A surface that mixes hydrophobic and charged side chains poses two problems at once: a binder must cover the greasy groups, yet compensate any polar group that it deprives of water. The helices and loops near the C-terminus of this target, a transposase IS200-like domain-containing protein from unclassified bacteria, form such a surface.

The target sequence was: MKLKKCKRFNDLNCAHELTFSCYKNQSFLTKERTRSYFIEAVVQAKEKHNFHLWAYVIMPEHVHMLIYPIYENYSISNILLSIKQSVSRKALIYLRKHNPDGLKWLATGQKHTPYRFWQDGGGYDRNVISREALIKMVDYIHNNPVRRGLVKNPEDWKWSSIKGWSGNGKGPIPIDIDSFPVI

The starting design, a minibinder of 63 residues, was: KVPLRIHIKFLYMFKKEVRKEGVDDSGFLDLVLENLDVSKIKTEQDLLNFFKEMFKEYVKLMR

Backbone model:
Amino acid sequence: MKLKKCKRFNDLNCAHELTFSCYKNQSFLTKERTRSYFIEAVVQAKEKHNFHLWAYVIMPEHVHMLIYPIYENYSISNILLSIKQSVSRKALIYLRKHNPDGLKWLATGQKHTPYRFWQDGGGYDRNVISREALIKMVDYIHNNPVRRGLVKNPEDWKWSSIKGWSGNGKGPIPIDIDSFPVI
Amino acid sequence: KVPLRIHIKFLYMFKKEVRKEGVDDSGFLDLVLENLDVSKIKTEQDLLNFFKEMFKEYVKLMR
Repeated sequence: MKLKKCKRFNDLNCAHELTFSCYKNQSFLTKERTRSYFIEAVVQAKEKHNFHLWAYVIMPEHVHMLIYPIYENYSISNILLSIKQSVSRKALIYLRKHNPDGLKWLATGQKHTPYRFWQDGGGYDRNVISREALIKMVDYIHNNPVRRGLVKNPEDWKWSSIKGWSGNGKGPIPIDIDSFPVI
Repeated sequence: KVPLRIHIKFLYMFKKEVRKEGVDDSGFLDLVLENLDVSKIKTEQDLLNFFKEMFKEYVKLMR
């Protein structure tokens, strides 16, 4: 029995910061097509698994999401699985049909899992409980493109939730900003 | 109490003002959180006034 598992369980519904990366930390999310797969996967997962999306950023090689499961009986593992598998399936279908040479970047050399879009493992799941931690996490998520040198100001990165938070429009994925705590 | 969403709205508004002054904004949130007393913030205007004071203090400190 592993001492620490990636599976998260919380008797209190906390917010969860979820981080996961493309296979071998490659920049698979620089293409608008793969970004669209991710956007669609998140929208569908919200409906299927009943969570609020509070913040996100789509980086070239990884994603950050701040989510709040609505109901007591939830599974972070199932949420991640739904998102990751949806993106992987669409990417592989596209590559096999339209760009077979691109499959080499996803190739694992493994018999049972010959291709991966995402890095193996559960990613990162952090419980976010306090008012201060929520504010810091939203700011951290939106500043990721600045810390990585992609843009000078976080508002310049199209692929995040910052416009919904700053009041200057909407990002590519609808966020549930009205459900963010009033406490 | 003022919703946390409004705290973050003002945070981004004033981080933009800090950058307009030519100042690095990476420490602004830390100053805000260090000085915030939610028991003294009853209205949105109270919060706005608090952020105005934090802006002035931060720019002065970082000059």

All structures and binding outcomes described here were computed, not measured. Every residue numbered above 130 below belongs to the target, and the rest to the binder. Each variant was compared with its parent, the best design up to that point.

The first variant combined I8Y and R19Y in the binder's first helix. Ile8 had rested among the target's Ile135, Val138, Trp165 and Phe180, while Arg19 hydrogen-bonded to Asn153 and formed a salt bridge with Glu155. The pair ranked worse. Tyr8 left Ile135 and Phe180 and hydrogen-bonded to His142, which the binder's Tyr12 let go, and Tyr19 found no lasting partner. Either disturbance could have been responsible.

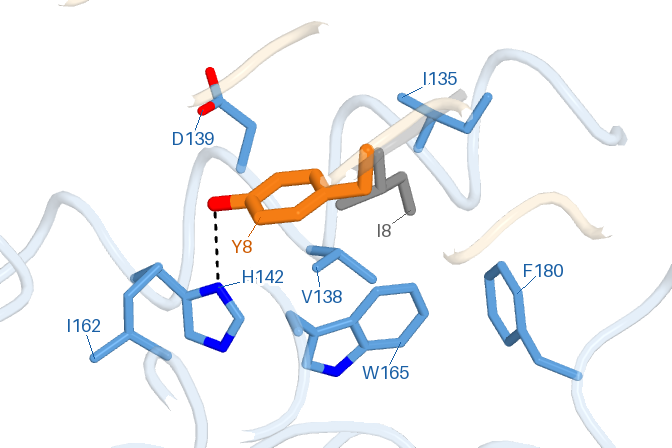
I8Y is shown with the old side chain gray, the new one orange, and target residues, including Val138, His142 and Trp165, blue. In every panel, a dashed line is a polar contact in that particular model; the description keeps to bonds found in a majority of the models.

H7F replaced a first-helix histidine that only grazed Ile135. The mutation was predicted to be advantageous, and this variant became the parent. Phe7 lay against both Ile135 and Ile183, and the binder's Val2 gained a main-chain hydrogen bond with Ile183. A nonpolar ring probably suited the two isoleucines better than a polar imidazole.

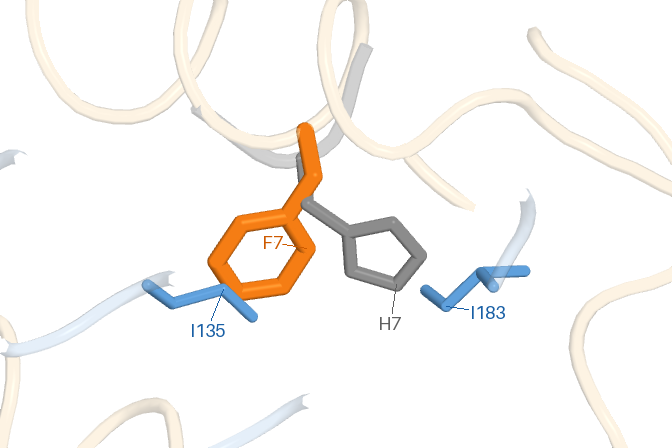
H7F is shown beside the target's Ile135 and Ile183.

Next came L4K with L29M. Leu4, in the first helix, had nestled among Arg131, Ile135 and the target's tail from Phe180 to Ile183; Leu29, in the second, touched Ile135, Lys136 and Asp139. The variant ranked far worse and could not be placed reliably on the target. Burying a charge at position 4 was a plausible cause, although Met29 may have contributed.

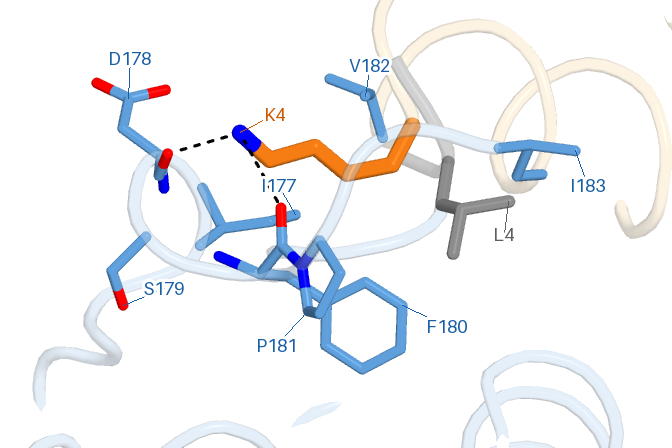
L4K is shown with target residues Ile177 through Ile183.

K1E, P3E, R5A and L29M were made together. In the binder's opening loop, Lys1 had touched Val182 and Pro3 skimmed the target's tail. Arg5 met Trp165 and Ile177 and paired with Asp178, while Leu29 sat as before. This combination ranked worse. Both glutamates made only faint contact, Ala5 kept Trp165 alone, and Met29 lost Ile135, suggesting costs in both packing and charge pairing.

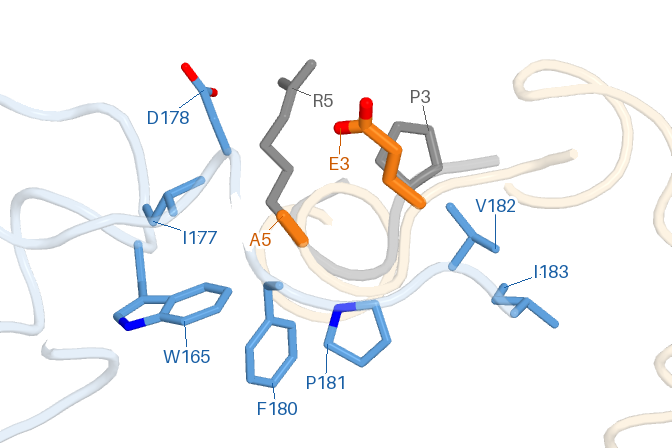
R5A and P3E appear near the target's Trp165, Ile177, Asp178 and Val182.

K15F exchanged the first-helix lysine that formed a salt bridge with Asp139. It was predicted to be severely damaging, and no dependable model of the complex emerged. A phenyl ring cannot balance a carboxylate, so the lost ion pair was the likely reason.

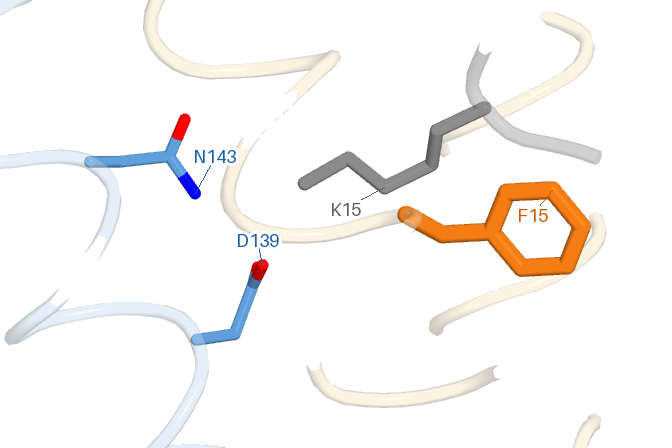
K15F is laid onto the earlier design's pose, beside the target's Asp139 and Asn143.

L4V and R5F altered the leucine against the target's tail and the arginine paired with Asp178. The result ranked worse than the parent. Val4 lost Arg131 and a main-chain hydrogen bond to Pro181, Phe5 kept Trp165 and Ile177 without the salt bridge, and Ile8 parted from Phe180. Valine's shorter reach or the missing charge may have mattered.

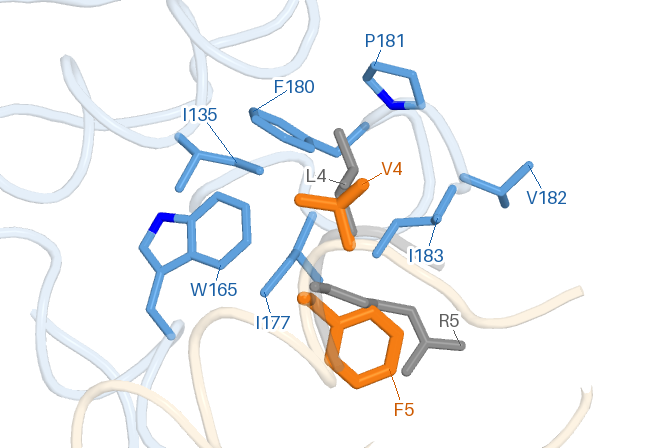
L4V and R5F are drawn with target residues including Ile135, Trp165, Ile177 and Phe180.

L4M and I8F changed the same leucine and the isoleucine one turn along, which then touched Val138, Trp165 and Phe180. The pair ranked better and was carried forward. Met4 gave up Pro181 and Val182 but reached Trp165, and Phe8 met Ile135, Val138 and Trp165. The binder's Val2 and Leu36 also settled against Ile183, and Leu33 against Ile135. A flexible chain and a larger ring may together have filled the hydrophobic patch more completely.

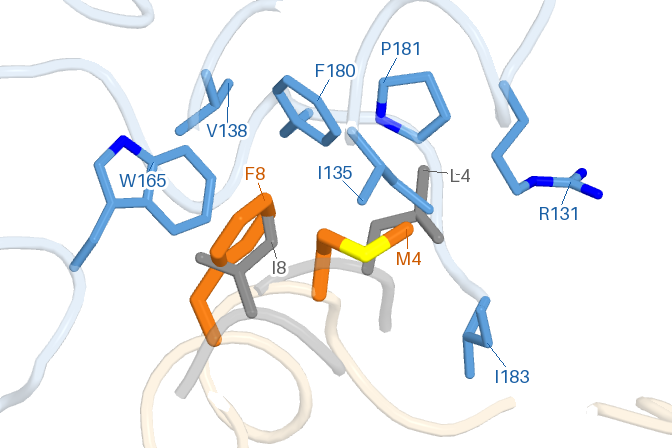
L4M and I8F are shown among the target's Ile135, Val138, Trp165 and Phe180.

F8G, L11I, Y12H and R19K ran along the first helix. Phe8 had occupied the hydrophobic patch, Leu11 brushed Asp139, Tyr12 hydrogen-bonded to Asp139 and His142, and Arg19 held Asn153 and Glu155. Together they were predicted to be highly damaging. Gly8 and Ile11 scarcely reached the target, His12 lost the tyrosine's hydrogen bonds, and Lys19 kept Asn153 but not the salt bridge. Glycine probably left a cavity and may have loosened the helix.

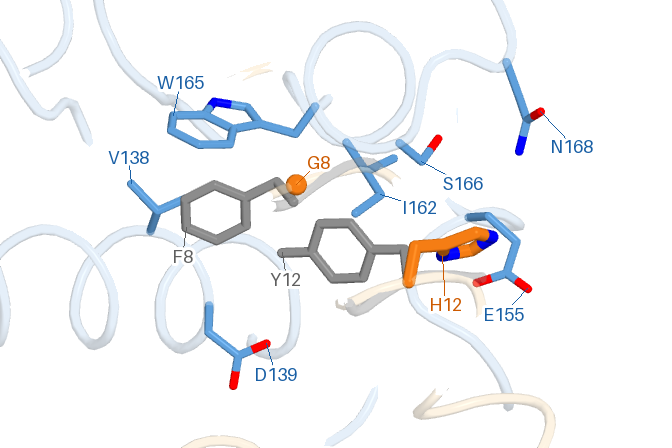
Y12H and F8G appear with the target's Val138, Asp139, Glu155, Trp165 and Ser166.

M13E, in the first helix, and T43N, in a loop, replaced residues that lay clear of the target. They were predicted to be tolerated, ranking about level with the parent, which was retained. Neither new side chain engaged the target.

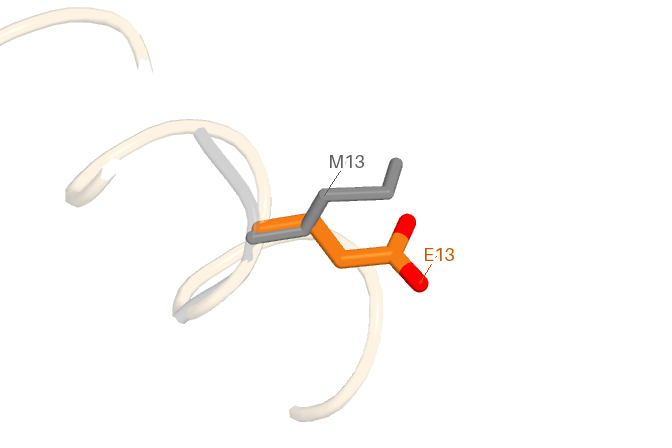
M13E is shown with no target residue close enough to draw.

Another variant joined K9E, V18I, E34K and T43N. Of the old residues only Lys9, in the first helix, had engaged the target, through a main-chain hydrogen bond with Trp165. The set ranked better, and all four mutations entered the parent. Glu9 lay against Ser166 and Gly167, while the others stayed off the interface. These contacts did not clearly explain the gain.

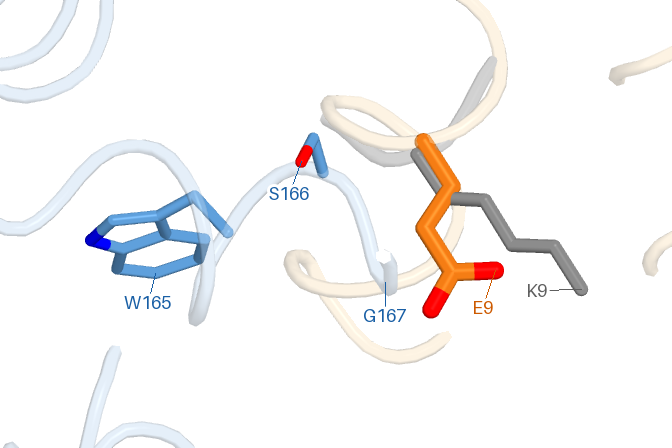
K9E is shown beside the target's Trp165, Ser166 and Gly167.

R5L, F7V, F8T and L29E replaced the arginine on Ile177 and three hydrophobic residues surrounding Ile135. The variant ranked far worse, and its position on the target was uncertain. Removing both rings while bringing a carboxylate near Asp139 probably harmed packing and electrostatics alike.

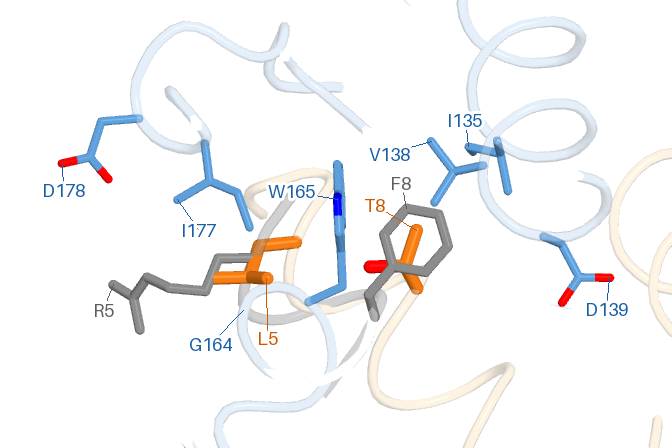
F8T and R5L are drawn with target residues including Ile135, Val138, Trp165 and Ile177.

V2M, M4W, Y12D and K15H came as a group. Val2 had bonded to the backbone of Ile183, Met4 filled the hydrophobic patch, Tyr12 hydrogen-bonded to His142, and Lys15 paired with Asp139. The predicted damage was large, with no trustworthy arrangement of the two chains. Tryptophan may have been too bulky, and losing Lys15 had already been costly in K15F.

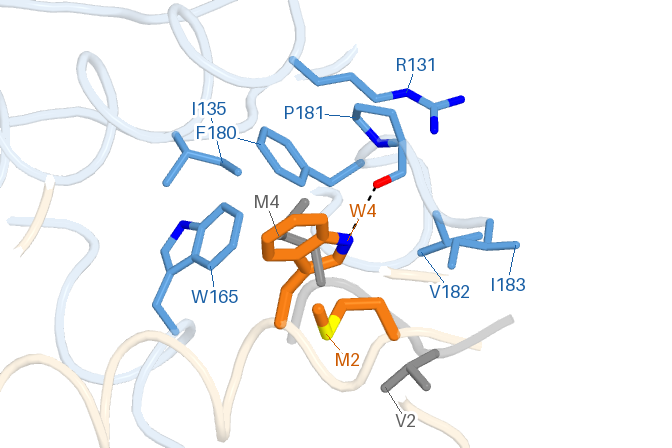
M4W and V2M appear near the target's Arg131, Trp165, Phe180 and Ile183.

D30E lengthened a second-helix aspartate that lightly brushed Lys136. The ranking was essentially unchanged, and the parent stayed. Glu30 made no persistent contact, suggesting that the original one contributed little.

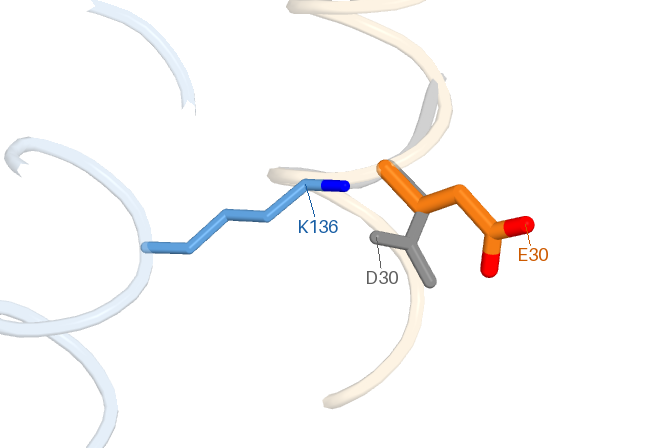
D30E is shown with the target's Lys136.

L29N put an amide in place of the leucine spanning Ile135 and Asp139. This single mutation ranked far worse. Asn29 hydrogen-bonded to Asp139 but lost Ile135, and the salt bridge from Lys15 disappeared. The new bond apparently repaid neither loss.

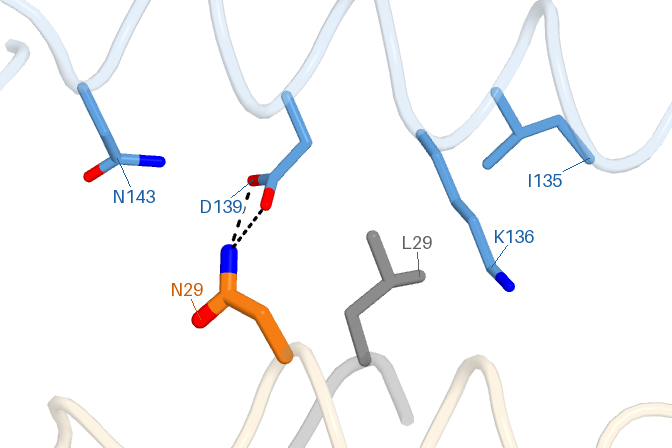
L29N is drawn with the target's Ile135, Lys136, Asp139 and Asn143.

L29Y placed a phenol at the same site over Ile135 and Asp139. It too was predicted to be strongly damaging. Tyr29 touched both residues and hydrogen-bonded to the backbone of Ile135 and Lys136, but Lys15 again lost Asp139, and Leu33 lost Ile135. The larger side chain seemed to make its contacts at its neighbours' expense.

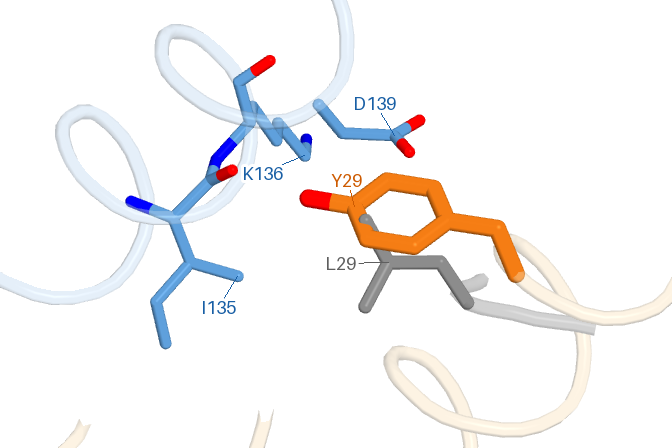
L29Y appears beside the target's Ile135, Lys136 and Asp139.

V2T, R5A, E9D and L29G changed residues that had met, respectively, Ile183, Ile177, Ser166 with Gly167, and Ile135 with Asp139. The combination ranked far below the parent. Thr2 shifted to Asp178, Ala5 made only glancing contact, Asp9 kept just Ser166, and Gly29 lost hold of the target. Met4 also left Arg131 and Trp165. A new salt bridge from Asp30 to Lys136 seemingly could not offset so much lost packing.

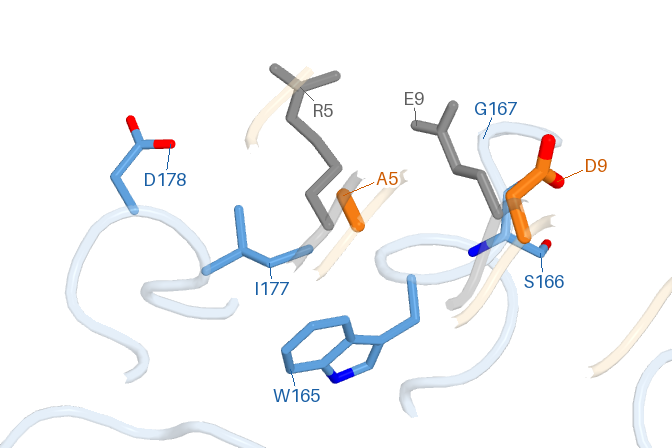
E9D and R5A are shown near the target's Trp165, Ser166, Gly167 and Ile177.

L29M and L33P replaced two second-helix leucines that shared Ile135, with Leu29 also touching Asp139 and Leu33 touching Lys136. The pair was predicted to be very damaging. Met29 kept the leucine's partners and added Lys136, whereas Pro33 traded Ile135 for Glu132. Proline may have distorted the helix, though L29M was never tested alone and appeared only in variants that ranked worse.

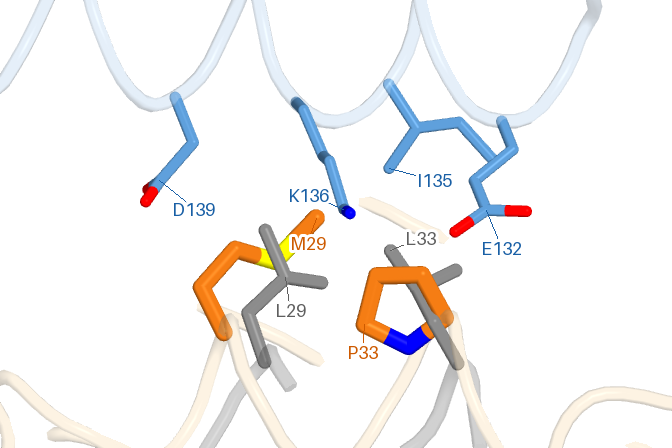
L29M and L33P are drawn with the target's Glu132, Ile135, Lys136 and Asp139.

The best design overall carried L4M, H7F, I8F, K9E, V18I, E34K and T43N. It ranked far better than the starting design, and its interface was predicted with confidence.

Its sequence was: KVPMRIFFEFLYMFKKEIRKEGVDDSGFLDLVLKNLDVSKIKNEQDLLNFFKEMFKEYVKLMR

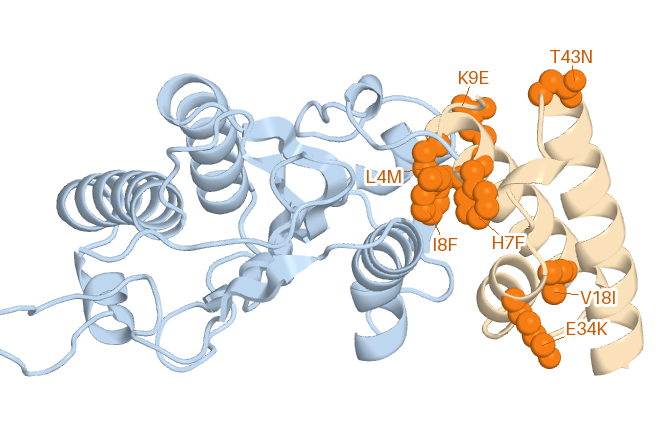
The whole final complex is shown with the target pale blue, the binder pale orange, and side chains that differ from the start as orange spheres.

The predictions favored generous nonpolar cover for the target's Ile135, Val138, Trp165, Phe180 and Ile183. Phenylalanine at binder position 7 helped by itself, methionine at 4 and phenylalanine at 8 helped as a pair, and leucines at 29 and 33 flanked Ile135 from the second helix. Around this core, the favored designs matched polar groups: Lys15 with Asp139, Tyr12 with His142, Arg19 with Asn153 and Glu155, and the backbone of Val2 with Ile183. Of these four binder residues, only Lys15 was tested in isolation.

The clearest things to avoid were phenylalanine in place of Lys15, and asparagine or tyrosine at 29, whose added hydrogen bonds came with the loss of the Asp139 salt bridge. Combined mutations also argued, less directly, against a charge at position 4, small or polar residues at 8, shortening Arg5, and glycine or proline in the contacting helices.